# Mutating a minibinder against TonB

Our target is the energy transducer TonB from Trinickia.

Target sequence: MAKQPPSASASSSAIPEHQASAVVASEAQTEPIFNAAYLHNPAPDYPPMALQRRWEGTVLLKVRVLADGRAEQVTVITSSGHASLDDAAVQAVTAWRFIPARRAGEAIDGWVHVPLVFKAE

Starting binder: SLSKAELTRRIREEFLRMARRQGVEEEARRFQRRNPEIFEMFEPGEDGLSVEEAAFAVLNAFEMYRRGQ

Predicted starting complex, target first:
Amino acid sequence: MAKQPPSASASSSAIPEHQASAVVASEAQTEPIFNAAYLHNPAPDYPPMALQRRWEGTVLLKVRVLADGRAEQVTVITSSGHASLDDAAVQAVTAWRFIPARRAGEAIDGWVHVPLVFKAE
Amino acid sequence: SLSKAELTRRIREEFLRMARRQGVEEEARRFQRRNPEIFEMFEPGEDGLSVEEAAFAVLNAFEMYRRGQ
Repeated sequence: MAKQPPSASASSSAIPEHQASAVVASEAQTEPIFNAAYLHNPAPDYPPMALQRRWEGTVLLKVRVLADGRAEQVTVITSSGHASLDDAAVQAVTAWRFIPARRAGEAIDGWVHVPLVFKAE
Repeated sequence: SLSKAELTRRIREEFLRMARRQGVEEEARRFQRRNPEIFEMFEPGEDGLSVEEAAFAVLNAFEMYRRGQ
């Protein structure tokens, strides 16, 4: 019977800290944040032709946010029904800055959904 | 799994609860009436978002828009 040193097997068969450190991200992590005022994330510019035509809608984006707070990937999950509005949303959000996801106090890559509204009013 | 309609209903409810805590419930109700589709863009199961996560995403967008920008 391996006499595990007391330092190694307090509760445990395994050395979960090793593995837990690598795995903690999926269970205890935060989501990226985009709405903090100090980030200065402007709403998308309304494309002039879409505004003239009174095209409106909502766009849901899914954004991969890197540990440094930049958007790496911006994907349209739900289209507004107008490519110009969707493209304006993607263009704006690609330039945004985010508070990154965190796991155990460390910034990590993460995903966030960003809903945007275009109203001609 | 939740139906789309039930997911949407729960997202609306959670959004209003969050807005109430922040003292902006009346504005949030107006936003909801003007933008019902923003609550309907989330799909059950596929995005992995909980009701709370989706409601928080909408709240963040609402706050951005209510600042007048």

Every structure and binding effect we discuss is computed, and none is measured.

## F31->M and Y65->W

With F31->M and Y65->W, the binder's predicted affinity stays about where it was. In helix 2, F31 only grazes target V117, and methionine makes no lasting contact. In helix 4, Y65 lies against target A43 and V117 and hydrogen-bonds to the V117 backbone, whereas tryptophan just brushes P115. New packing by binder F56, A57 and E63 may compensate. The starting design remains our reference, the best so far.

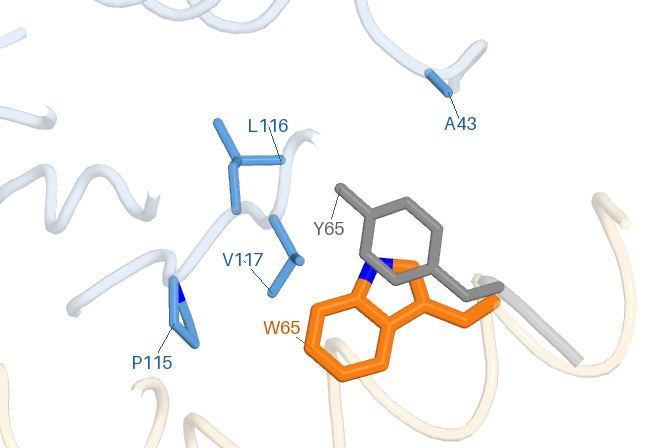
Y65->W near target A43, P115, L116 and V117, with the old side chain gray, the new one orange and target residues blue. In every panel, a dashed line is a polar contact in that particular model; the text follows the consensus of the predictions, so the two can differ.

## Y65->R

For Y65->R, the predicted effect on binding is essentially nil. Arginine keeps none of the tyrosine's contacts, but binder E37 gains a salt bridge to target K119, and F56 and A57 add packing. Again, gains elsewhere may cover the loss. We keep the reference.

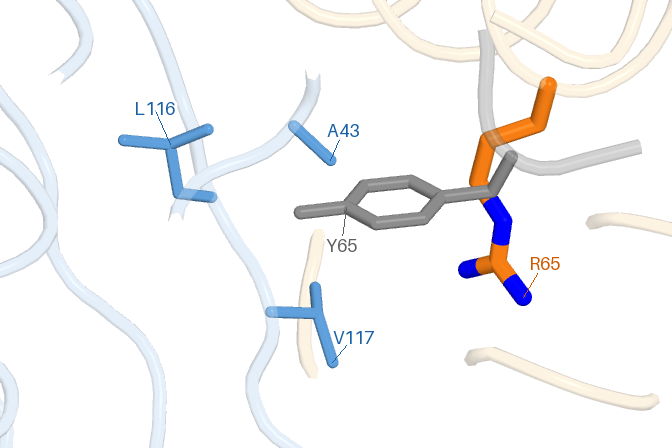
Y65->R with target A43, L116 and V117.

## R34->L

The R34->L variant is predicted to engage the target more weakly. Binder R34, in helix 2, hydrogen-bonds to target K119 through its backbone, and with leucine the complex has no reliable modelled arrangement. Leucine has the same backbone atoms, so that bond alone doesn't explain the result. Arginine stays.

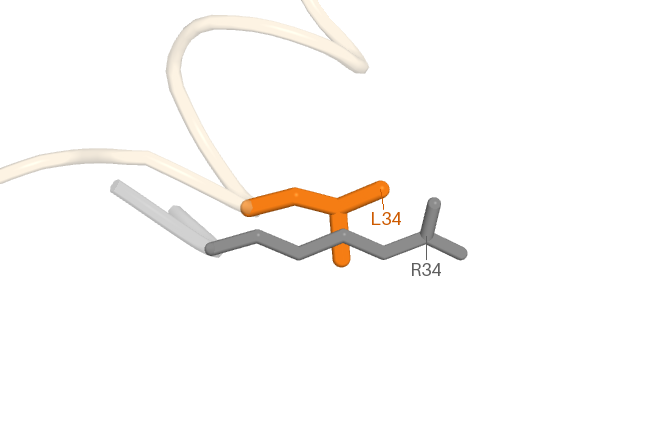
R34->L, with no target residue close enough to draw.

## A57->L

With A57->L in place, predicted binding is weaker than for the reference. This helix 4 alanine rests against target P115, and the leucine variant cannot be placed on the target with confidence. Probably the gap fits a methyl group and little more. We keep alanine.

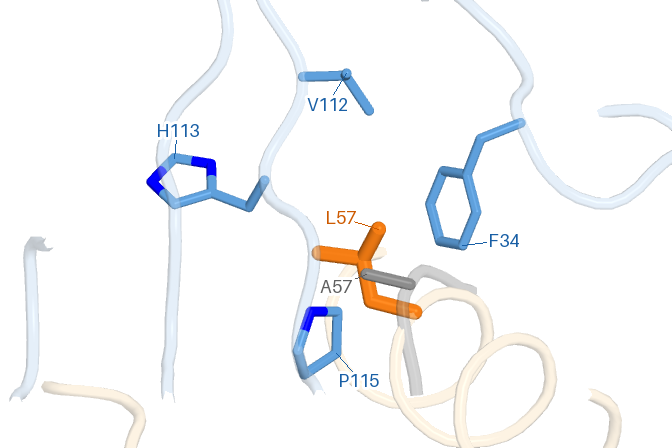
A57->L with target F34, V112, H113 and P115.

## R34->A and N60->H

Together, R34->A and N60->H leave the binder's predicted hold looser. In the reference, R34 bonds to target K119, while N60 in helix 4 lies against target F34 and N35 and hydrogen-bonds to the latter. The variant yields no trustworthy complex, and we can't divide the blame. Neither mutation is kept.

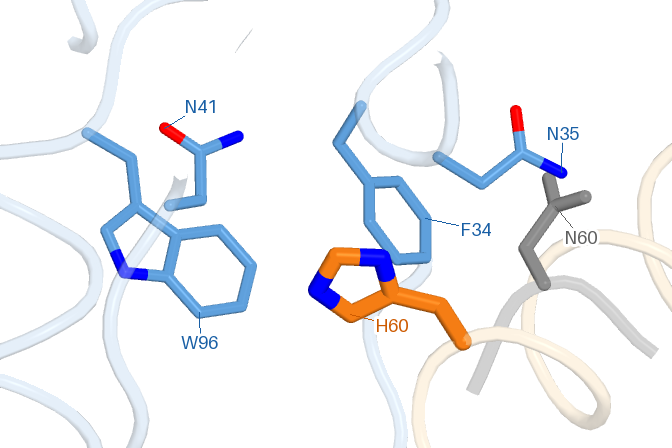
N60->H with target F34, N35, N41 and W96.

## I38->L and E53->M

For I38->L with E53->M, the prediction is an improvement. In helix 3, leucine retains the isoleucine's contacts with target P115 and V117 and adds T58. In helix 4, E53 sits beside target E31, acid against acid, and methionine keeps the packing without the like charge.

Elsewhere, binder E46 gains a salt bridge to target K62 and a hydrogen bond to H113, and binder N35 bonds to K119, though L49 and Y65 lose some packing. Better fit and less repulsion are both plausible, but we can't separate them. This design becomes the reference.

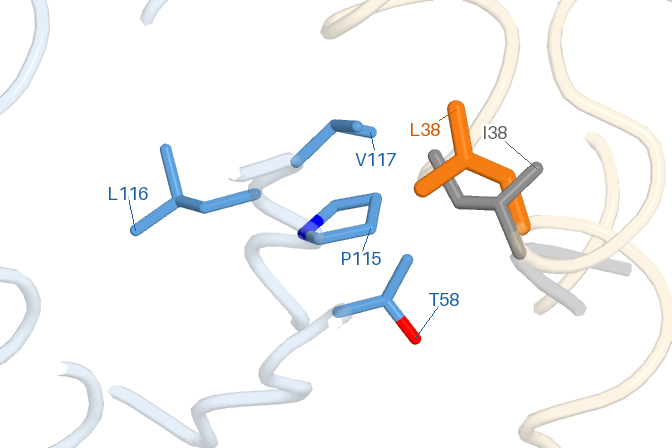
I38->L with target T58, P115, L116 and V117.

## M64->F

With M64->F, predicted affinity rises sharply. In the reference, this helix 4 methionine sits among target F34, N35, N41 and W96. Phenylalanine keeps them all and reaches A43, while its binder neighbor Y65 gains packing against L116 and V117. A rigid, flat ring probably fills this partly aromatic pocket better than a flexible chain. We take this design as the reference.

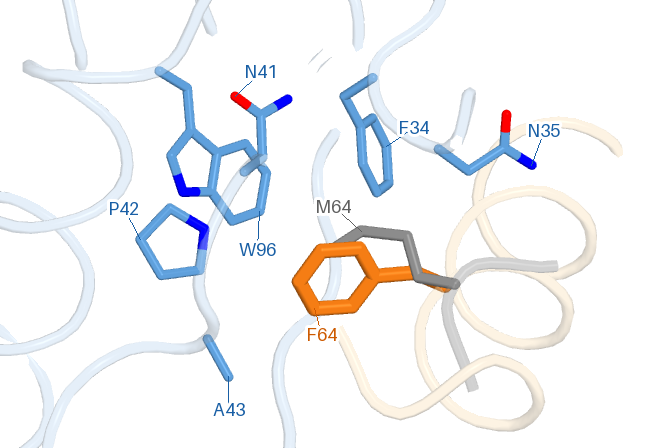
M64->F with target F34, N35, N41, P42, A43 and W96.

## E63->Y

The computed effect of E63->Y on binding is negligible. Glutamate and tyrosine both lie against target N35 from helix 4, and binder L38 and M41 pick up contact with P115 to no clear benefit. So one position away from that pocket, a ring seems to offer little. Glutamate stays.

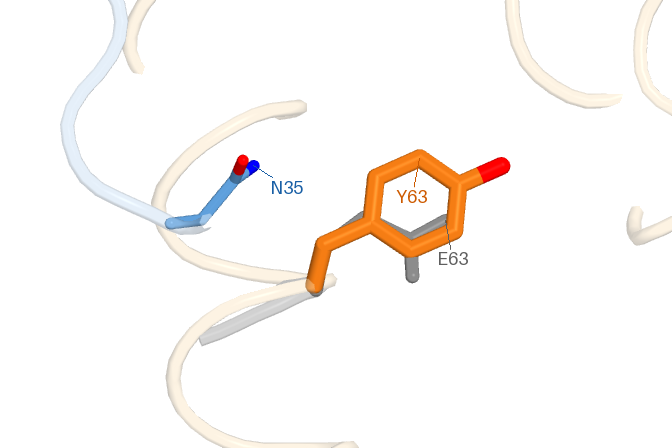
E63->Y with target N35.

## N35->F

Predicted engagement of the target wanes with N35->F. The binder's loop asparagine hydrogen-bonds to target K119. Phenylalanine instead leans on V117 and K119, and binder R34 gains a salt bridge to E121. The polar bond may be worth more than these replacements, and we keep asparagine.

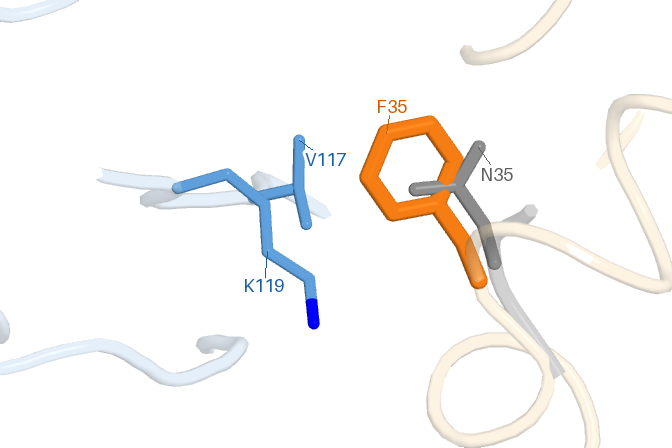
N35->F with target V117 and K119.

## V58->I

With V58->I in place, modelled binding is about the same as for the reference. Either side chain only skims target P115 from helix 4, so the extra carbon seems to have little to do. Binder R34 pairs with target E121 but also approaches the like-charged K119. We stay with valine.

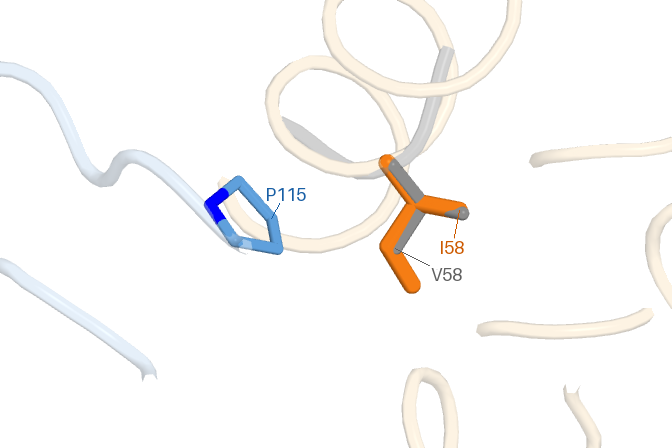
V58->I with target P115.

## F64->Q

F64->Q leaves the predicted hold on the target far looser. Glutamine hydrogen-bonds to the backbone of target N41 and still touches W96, but gives up the ring's packing against F34, N35, N41 and A43. Apparently a hydrogen bond is poor payment for a well-filled pocket. Phenylalanine stays.

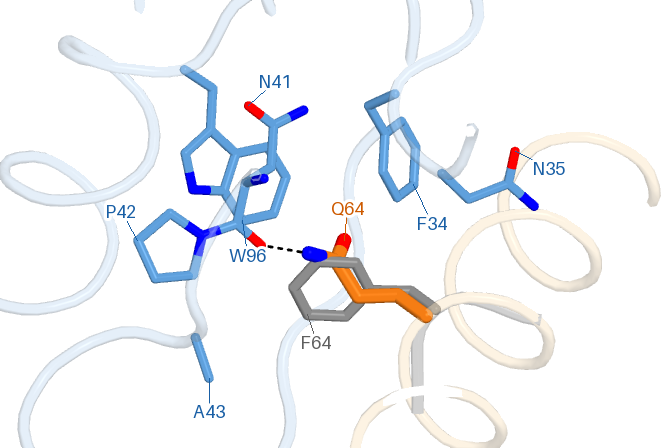
F64->Q with target F34, N35, N41, P42, A43 and W96.

## M41->F

For M41->F, we get a large predicted setback. Binder M41, in helix 3, lies across target T58, V59, L60 and T78, and its backbone hydrogen-bonds to T78. Phenylalanine touches the same residues but loses the bond. Perhaps methionine molds to these strands, while a stiff ring holds the backbone away. We keep methionine.

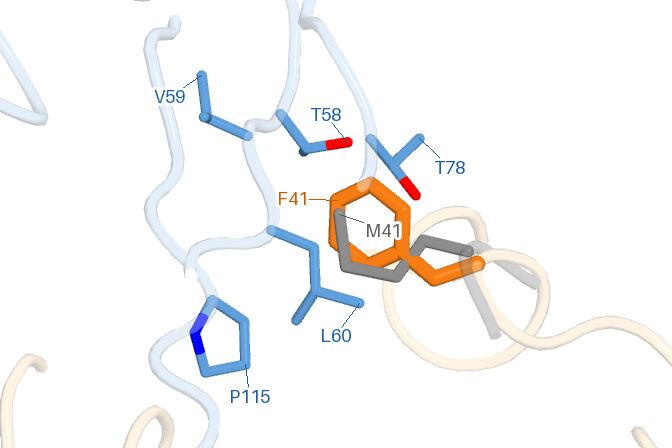
M41->F with target T58, V59, L60, T78 and P115.

## F15->Y

With F15->Y, the binder's predicted affinity rises. Neither residue at this helix 1 position makes steady contact with the target, so contacts don't explain the gain. The added hydroxyl might act through the binder's own fold, but that is a guess. This design is now the reference.

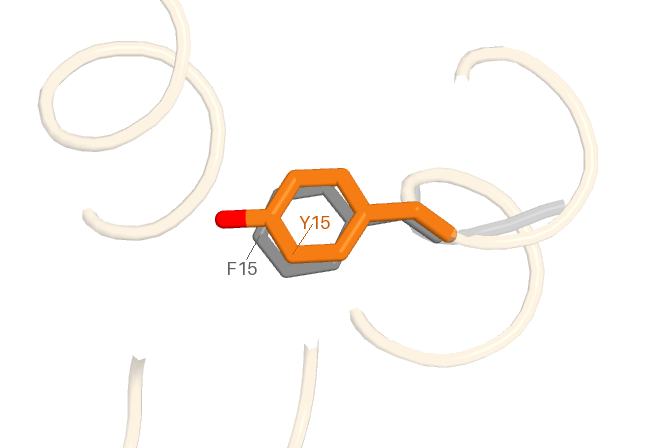
F15->Y, with no target residue near enough to draw.

## F42->G

The computed effect of F42->G on binding is strongly unfavorable. This loop phenylalanine covers target L60 and H113, whereas glycine merely grazes T78. Binder L49 gains contact with H113, but the hydrogen bonds from binder N35 to K119 and E46 to H113 disappear, as does F56's contact with target I33. The ring probably both buries surface and steadies the loop, and we keep it.

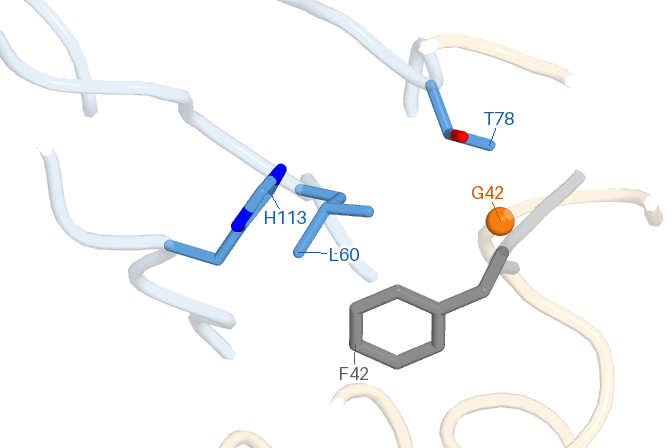
F42->G with target L60, T78 and H113.

## R67->E

Predicted engagement persists essentially unchanged with R67->E. At the end of helix 4, arginine hydrogen-bonds to the backbone of target N35 and rests on A37, which glutamate hardly reaches. Even reversing the charge makes little difference, suggesting that these edge contacts contribute little. The reference stands.

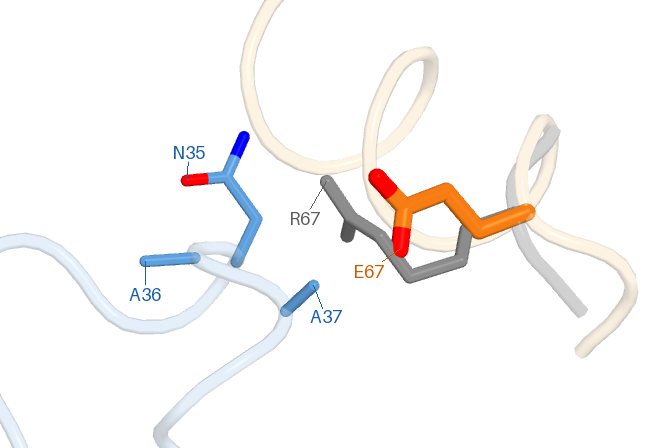
R67->E with target N35, A36 and A37.

## Y65->A

With Y65->A in place, predicted binding is far weaker than for the reference. Alanine loses the packing on target L116 and V117 and the hydrogen bond to the V117 backbone. The binder shifts, and its F56 and R67 slip off target I33 and A37.

Remember that tryptophan and arginine lose that bond too, at little apparent cost, in the starting design. Bulk may be what matters, or the tyrosine may count for more in this later reference. Tyrosine stays.

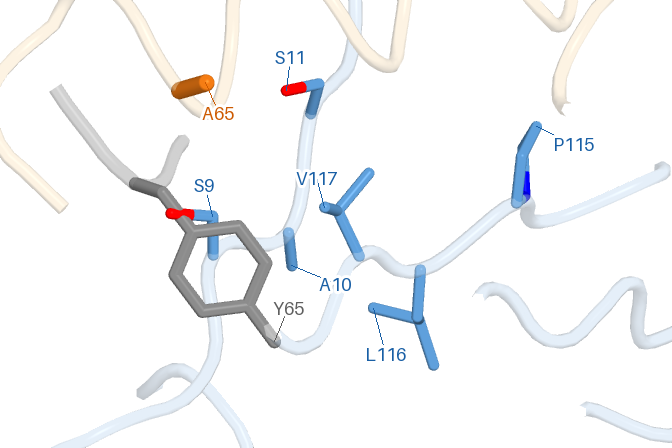
Y65->A with target S9, A10, S11, P115, L116 and V117.

## R34->H and F64->W

R34->H with F64->W leaves the predicted hold looser. Histidine preserves the backbone bond to target K119. Tryptophan keeps the phenylalanine's contacts, adds target P42 and L116, and bonds to the N41 backbone. Binder N60 gains hydrogen bonds to the target's backbone, while Y65 loses L116 and R67 loses A37.

Notice that added contacts don't guarantee a gain. The larger ring may crowd its neighbors, or losing arginine may be the cost, and this pair can't tell us which. We keep neither.

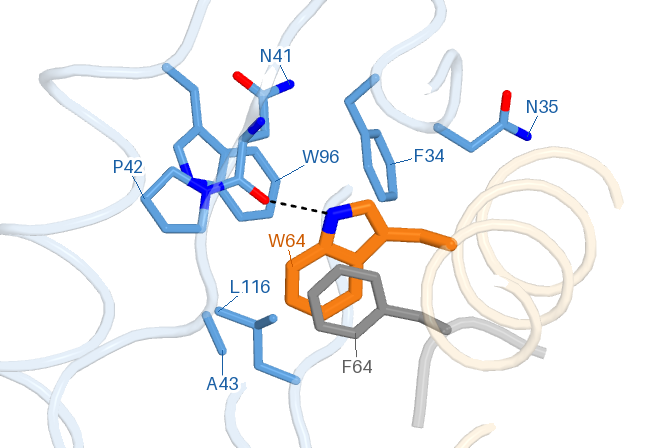
F64->W with target F34, N35, N41, P42, A43, W96 and L116.

## The resulting design

Our best design carries F15->Y, I38->L, E53->M and M64->F. It is predicted to bind far better than the start, with a confidently modelled interface.

Final binder: SLSKAELTRRIREEYLRMARRQGVEEEARRFQRRNPELFEMFEPGEDGLSVEMAAFAVLNAFEFYRRGQ

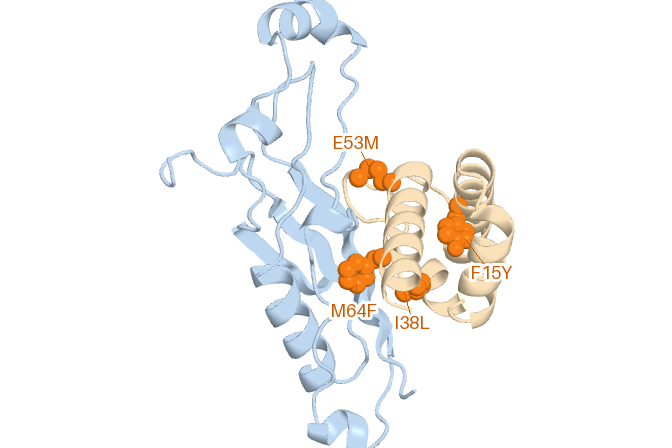
The whole final complex, with the target pale blue, the binder pale orange and side chains that differ from the start as orange spheres.

## What TonB wants from a binder

The predictions favor nonpolar side chains shaped to each site. Binder position 64 wants phenylalanine in the pocket between target F34 and W96. Position 41 wants a flexible methionine across T58 to L60, and position 42 a ring over L60 and H113. Position 65 does well with tyrosine along L116 and V117, and position 57 with a small alanine against P115.

Around these, the predictions favor keeping binder R34 and N35 by target K119. E46 and N60 also make polar contacts, though neither is tested alone. Leucine at 38 and uncharged methionine at 53 are favored as a pair, and tyrosine at 15 helps for reasons we can't see. Positions 58, 63 and 67 tolerate the substitutions tried.

Finally, the predictions warn against glutamine at 64, stripping the side chains from 42 or 65, and putting more bulk at 35, 41 or 57.